A protein surface that mixes lysine and arginine with aromatic rings poses a double problem: a binder must cover the rings without stranding charged groups away from water. Such a site, built mostly of strands and loops, was presented by a cytoplasmic protein from Corynebacterium mastitidis, and the binder was an antibody Fv. All structures and effects described here were computed rather than measured, each effect by comparing predicted interfaces.

Target: MGIDHHRLYAETTELSESLPGAEVYSFTPGWEAARVCGKWFMLTTVLKEERIVILKAAPEDAMALRQMYREITTGYHMNKRHWITVRAGGGMSAELLRELVTDSYRAVLGTIPRSRRPLGWERYLA

Starting Fv: VH: QVQLVQSGAEVKKPGASVKVSCKASGYTFTDFSMHWVRQAPGQGLEWMGWIDPEFDETNYTQMFQGRVTMTRDTSISTAYMEVSRLRSDDTAVYYCARPDEEIDINTALAVWGKGTTVTVSS VL: QSALTQPPSASGSPGQSVTISCTGTSSDVEFGYDASWYQQHPGKAPKLMIYEVSKRPSGVPDRFSGSKSGNTASLTVSGLQAEDEADYYCSSLKSIGSYVFGGGTKLTVL

The two are predicted to dock like this:
Amino acid sequence: MGIDHHRLYAETTELSESLPGAEVYSFTPGWEAARVCGKWFMLTTVLKEERIVILKAAPEDAMALRQMYREITTGYHMNKRHWITVRAGGGMSAELLRELVTDSYRAVLGTIPRSRRPLGWERYLA
Amino acid sequence: QVQLVQSGAEVKKPGASVKVSCKASGYTFTDFSMHWVRQAPGQGLEWMGWIDPEFDETNYTQMFQGRVTMTRDTSISTAYMEVSRLRSDDTAVYYCARPDEEIDINTALAVWGKGTTVTVSS
Amino acid sequence: QSALTQPPSASGSPGQSVTISCTGTSSDVEFGYDASWYQQHPGKAPKLMIYEVSKRPSGVPDRFSGSKSGNTASLTVSGLQAEDEADYYCSSLKSIGSYVFGGGTKLTVL
């Protein structure tokens, strides 16, 4: 069963907030983002009455995901090689969404020197 | 060697239209947004809008909504910006610019054309 | 009136440091992730000096630095040189897909 747009927002923000050292915040009206050590791994807004979630992915994964899922397109106003946009729909399960959010966090976490990573980071980069 | 090569200077009368071109080279044209920024003589920079050349999607600042059209031809890696119903206060240098690979948000403009001077006089 | 306020001018002598400020003029808008700085010499296109508050593009010397505190971004030019005499513009998001420049600061090297 695919996730609806209300659950898309709730699942994404709750998971993002739970990740080590992560903070969800409003950075400009209508936009929320999640950051770890000052770097974004999730952004979300309502665009044309539809909830969107923007996540980081490795370029190969971003390309494959866009080919597999109608719900996944290039990152809205972000670097297209490294970001995807996720929408609600029949192919977007809650499990897939949680994997995508966690993978985005991992991608960003991997760019942070070990000495500056938040407590508990080891669970995600093993 | 990423380059943005703009068309030459234009002189127009009020009420006319102008279309400026920006030919991209050294990268995959559809991978990056293209932005247009203008600068009137002795004045600051003014962001006009942008186009996503992959999907032909545009966003214009409110001031230019209804007067500006941004287009592209992906077969020749060229972006275009057209301003209609020109007024004397549209006299400016018009730049195309794009972000760089390392910039997450497509609004910090790393690569710039040399500018196209448009003069609107009667 | 720009949503970002810069002083119209700044000056310093060779070897000194100068700081140029850029303040959001709306209480509803703060600098977030995105603050950028551009240098422009007369007759030339702008050049990106700082992006994402404090990052330098390749080829920009480390004597150019950026920071923010509250709703004010700052560009600091240390070891001031004659070629630093130029106009400097800050910029920021108004929203994703929407962008604004400050009014500019003319930096004079004395």

Numbering runs sequentially along each chain. Residues marked heavy or light belong to the antibody, and all others to the target.

Trial 1 introduced light K55D, at a CDR-L2 position with no lasting target contact. Following this substitution, the complex was predicted to be more stable. Light Asp55 formed a salt bridge with Lys39, so reversing the charge probably turned a repulsive neighbour into a partner. Elsewhere, heavy Glu57 reached Tyr76, and heavy Glu102 engaged Arg81 and His82. This variant became the running best.

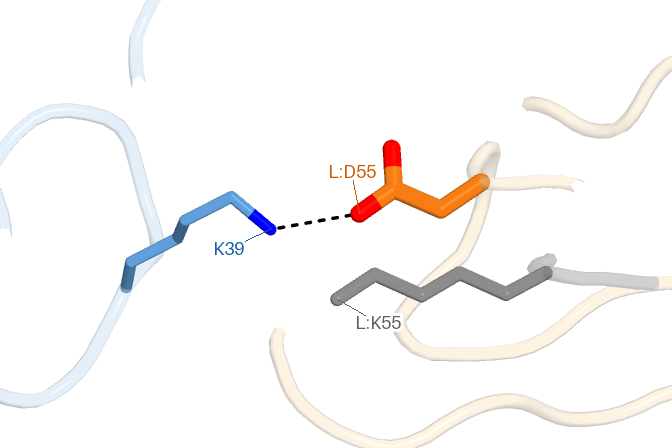
Light K55D beside Lys39, with the old side chain gray, the new one orange and target residues blue. In every panel, a dashed line is a polar contact in that particular model; the text goes by what most predictions agree on, which may be fewer bonds.

Trial 2 combined heavy D52Y with light Y33L. Heavy Asp52, in CDR-H2, had paired with Lys80, while light Tyr33, in CDR-L1, lay against Gly38, Lys39 and Trp40. The predicted consequence was weakened binding. Heavy Tyr52 rested on Tyr76 and His77, and light Leu33 on Arg35. These contacts apparently did not repay the lost salt bridge and ring packing.

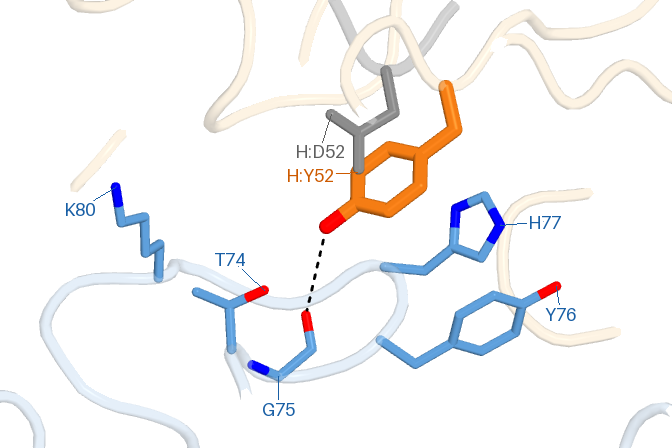
Heavy D52Y with Tyr76, His77 and Lys80.

Trial 3 paired heavy E101W with light Y33K, replacing the same tyrosine and a CDR-H3 glutamate that bridged to Arg81. Our model estimated that the pair diminished binding. Heavy Trp101 kept a backbone hydrogen bond to Asn79 and packed on Arg81, while light Lys33 touched only Trp40. Both substitutions made the binder more positive, plausibly a liability near basic residues.

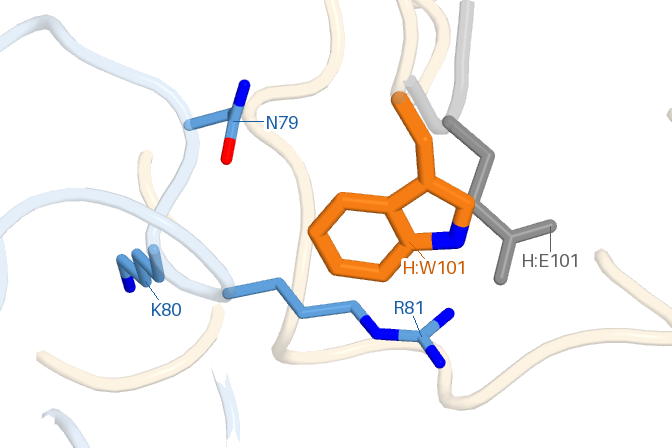
Heavy E101W with Asn79, Lys80 and Arg81.

Trial 4 tested heavy D104P/N106G with light D55S. In CDR-H3, heavy Asp104 had bonded to Lys56, Asn79 and Trp83, and heavy Asn106 to the His77 backbone; light Asp55 held Lys39. The variant was predicted to bind far less strongly than the running best. The proline and glycine only grazed the target, and the serine made no steady contact. Proline lacks both a carboxylate and a backbone NH, but the cost could not be assigned to one substitution.

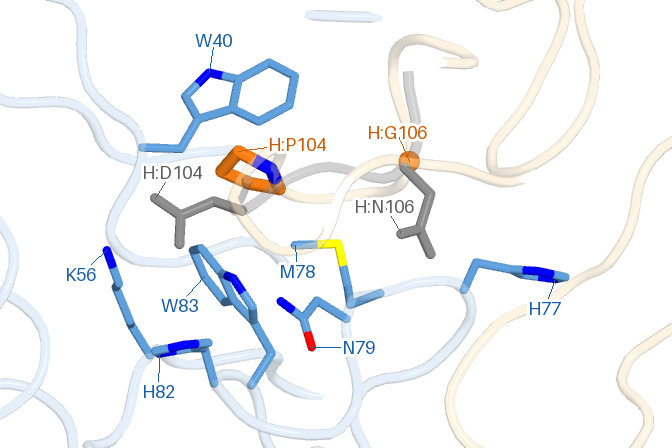
Heavy D104P/N106G amid Lys56, His77, Asn79 and Trp83.

Trial 5 made heavy D52E alone, lengthening the acid paired with Lys80. With it in place, predicted binding was weaker than for the running best. The salt bridge survived, although heavy Glu102 let go of Arg81 and His82. The local contacts did not explain the decline.

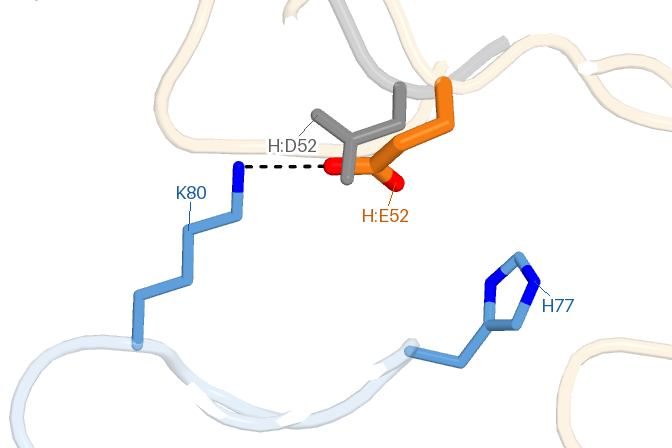
Heavy D52E with His77 and Lys80.

Trial 6 joined heavy E102G to light I96P. Heavy Glu102 had engaged Arg81 and His82, and light Ile96, in CDR-L3, sat among Phe27, Trp31, Trp40 and His77. Following these substitutions, the modelled complex was less stable. The glycine lost its position's contacts, the proline missed Trp40, and heavy Asp104 lost its bond to Asn79. Reduced reach or altered loop shape could have been responsible.

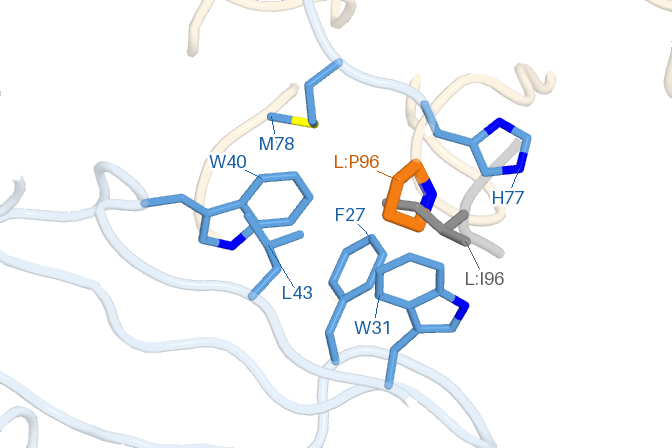
Light I96P among Phe27, Trp31, Trp40 and His77.

Trial 7 introduced light E30D, shortening a CDR-L1 acid that lay on Tyr25 and Phe27 and bridged to Arg35. The expected consequence was preserved binding. Light Asp30 merely brushed Phe27, so the contacts did not explain this tolerance. The running best was retained.

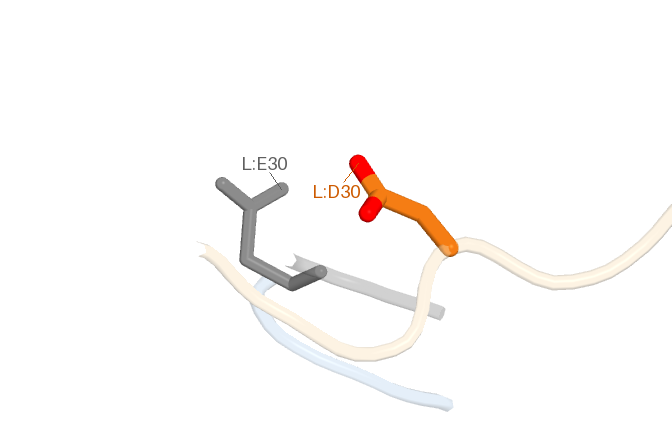
Light E30D, with the old binder laid onto the new pose and no target residue near enough to draw.

Trial 8 tested heavy E54T/D104E. Heavy Glu54, in CDR-H2, had paired with Lys80, and heavy Asp104 with Lys56, Asn79 and Trp83. Our model estimated that the pair diminished binding. Heavy Glu104 kept those partners, whereas heavy Thr54 scarcely reached Lys80. The missing charge may have mattered, though heavy Glu102 also disengaged.

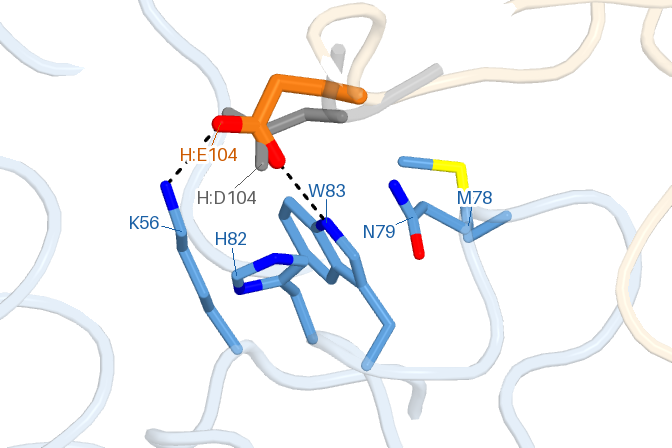
Heavy D104E with Lys56, Asn79 and Trp83.

Trial 9 made light Y33W/L93V, replacing the tyrosine against Gly38, Lys39 and Trp40, and a CDR-L3 leucine on Trp40. The variant was predicted to bind less strongly than the running best. Light Trp33 touched only Trp40, and light Val93 lost steady contact. The larger ring added no coverage, and valine was probably too short.

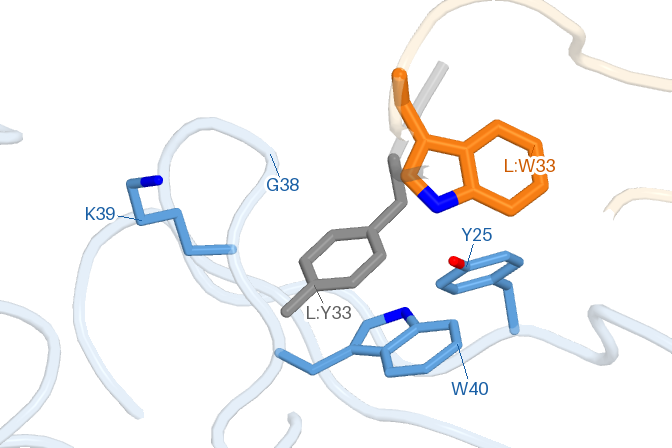
Light Y33W near Gly38, Lys39 and Trp40.

Trial 10 combined heavy S33I with light E30D/D34F. Light Glu30 contacted Tyr25, Phe27 and Arg35; neither heavy Ser33, in CDR-H1, nor light Asp34, in CDR-L1, had a steady partner. With these substitutions in place, predicted binding was stronger than for the running best. Light Phe34 packed on Trp40, light Tyr33 traded Trp40 for Arg35, and heavy Ile33 remained out of contact. Light Asp30 now kept the glutamate's partners and hydrogen-bonded to Tyr25. Since light E30D alone had been neutral, the new aromatic packing was a plausible, though unisolated, cause. All three were carried forward.

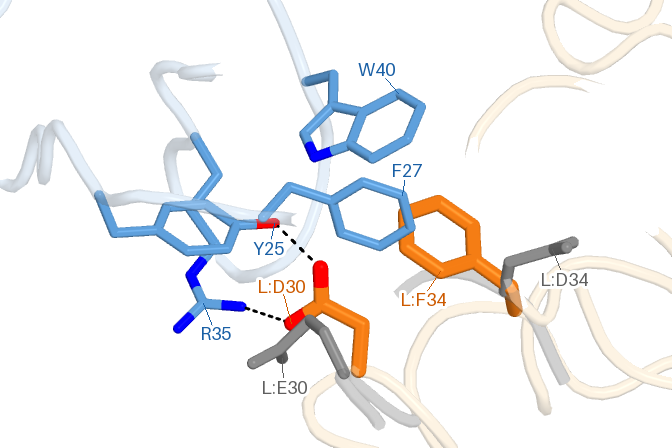
Light E30D/D34F with Tyr25, Phe27, Arg35 and Trp40.

Trial 11 introduced light L93P, where the leucine now touched both Phe27 and Trp40. Following this substitution, the complex was predicted to be less stable. Proline, like valine earlier, made no lasting contact, suggesting that the position needed leucine's hydrophobic reach.

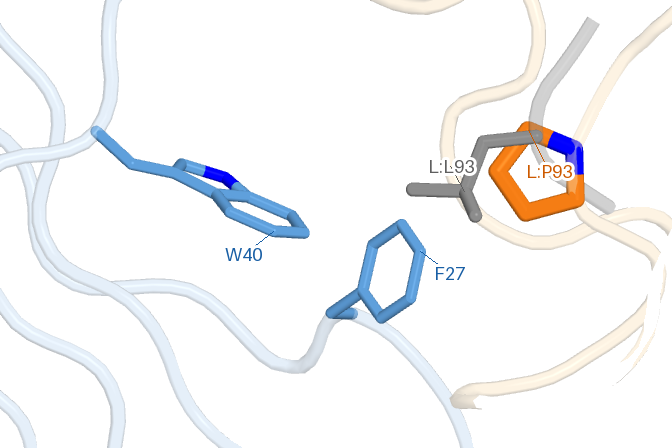
Light L93P with Phe27 and Trp40.

Trial 12 tested heavy F32N/D52E. Heavy Phe32, in CDR-H1, had only skimmed Arg81, and heavy Asp52 bridged to Lys80. The computed consequence was strengthened binding. Heavy Asn32 just brushed Asn79, but heavy Glu52 kept Lys80 while hydrogen-bonding to the side chain and backbone of His77. Heavy Ile33 settled on His77 and heavy Asp31 on Lys80, although heavy Glu54 lost its salt bridge. Because heavy D52E alone had fared worse, its longer reach seemed useful only in altered surroundings. Both substitutions entered the running best.

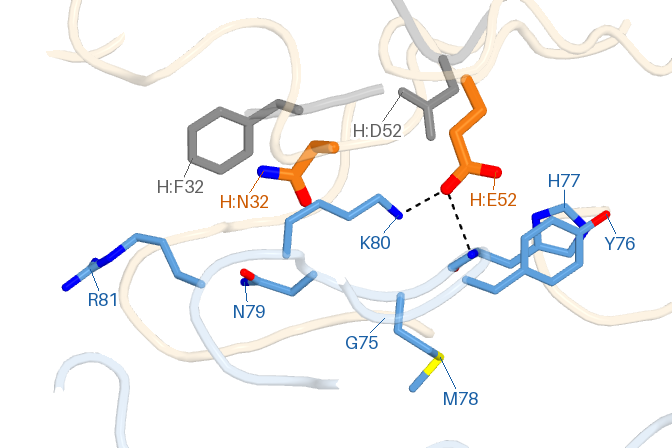
Heavy F32N/D52E with His77, Asn79, Lys80 and Arg81.

Trial 13 made heavy E54N/E101H. Heavy Glu54 now hydrogen-bonded to Thr74 and lay along Lys80; heavy Glu101 packed on Arg81, with backbone bonds to Asn79 and His82. Our model estimated that the pair diminished binding. The asparagine lost contact, the histidine hardly touched Arg81, and heavy Glu52 loosened on His77. As in trials 3 and 8, removing acids beside this basic loop appeared costly.

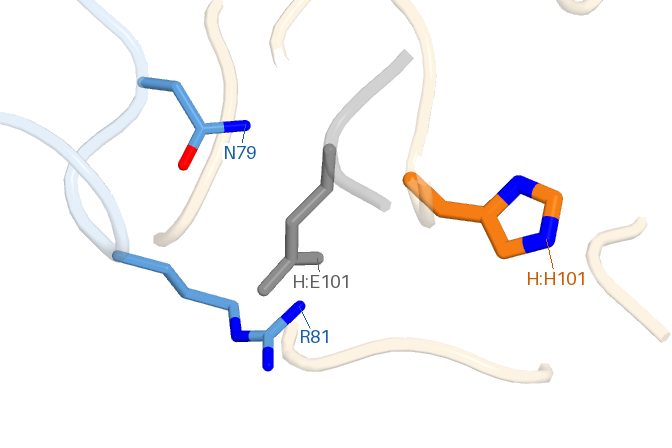
Heavy E101H with Asn79 and Arg81.

Trial 14 introduced light G97N at a CDR-L3 position without a steady partner. The variant was predicted to bind more strongly than the running best. Light Asn97 hydrogen-bonded to the His77 backbone, and heavy Asn106 gained a bond to Asn79. This polar anchoring probably outweighed the loss of packing between light Ile96 and Phe27. The substitution was kept.

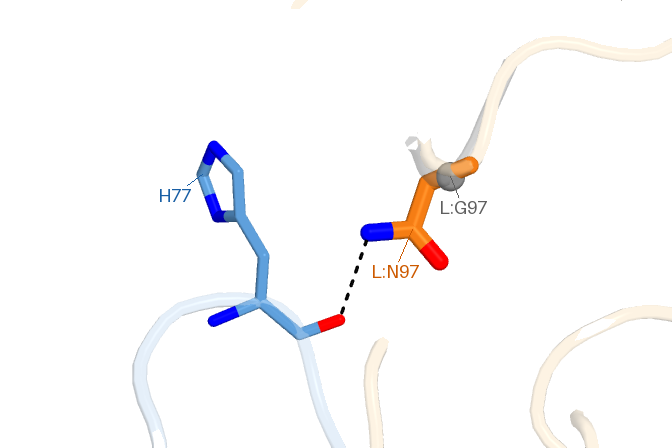
Light G97N beside His77.

Trial 15 made heavy N106L, replacing an amide that packed on Met78 and bonded to the side chain and backbone of Asn79. With it in place, predicted binding was weaker than for the running best. Leucine touched Trp40, Met78 and Trp83 but could not supply those hydrogen bonds, and heavy Asp104 also lost its bond to Asn79. Polar pairing seemed worth more here than hydrophobic bulk.

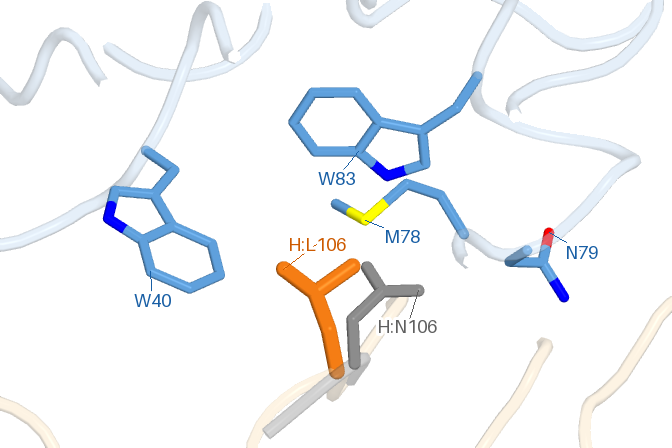
Heavy N106L among Trp40, Met78, Asn79 and Trp83.

The best design overall came from trial 14 and carried heavy F32N/S33I/D52E and light E30D/D34F/K55D/G97N. Its interface was modelled with confidence, and its predicted binding far exceeded that of the starting Fv.

Final Fv: VH: QVQLVQSGAEVKKPGASVKVSCKASGYTFTDNIMHWVRQAPGQGLEWMGWIEPEFDETNYTQMFQGRVTMTRDTSISTAYMEVSRLRSDDTAVYYCARPDEEIDINTALAVWGKGTTVTVSS VL: QSALTQPPSASGSPGQSVTISCTGTSSDVDFGYFASWYQQHPGKAPKLMIYEVSDRPSGVPDRFSGSKSGNTASLTVSGLQAEDEADYYCSSLKSINSYVFGGGTKLTVL

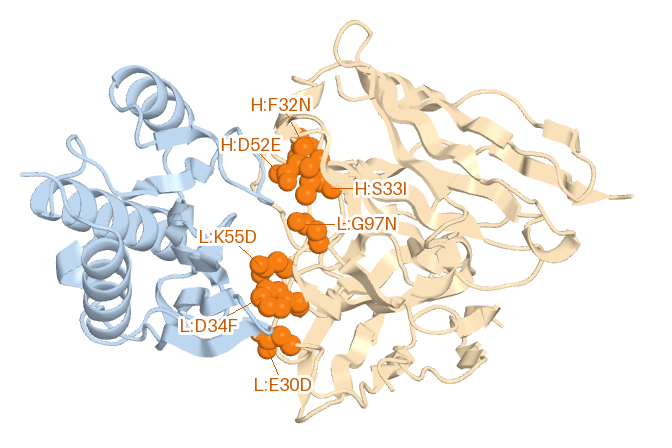
The final complex, with the target pale blue, the binder pale orange and side chains differing from the start as orange spheres.

For this target, the predictions favored acids facing the basic residues: light Asp55 and light Glu52 at Lys39, light Asp30 at Arg35, heavy Glu52 at Lys80 and heavy Asp104 at Lys56, with heavy Glu54 and heavy Glu101 retained beside Lys80 and Arg81. They favored hydrophobic cover for Phe27, Trp31 and Trp40, supplied by light Phe34, light Leu93 and light Ile96, with light Tyr33 kept nearby. Along the loop from His77 to Asn79, they favored hydrogen-bonding amides at light position 97 and heavy position 106.

They generally disfavored removing interface acids, shortening light Leu93, placing proline at the contact positions tried, and exchanging the amide of heavy Asn106 for leucine. Many of these preferences rested on combined substitutions, and heavy D52E showed that the same change could fare differently as its neighbours changed.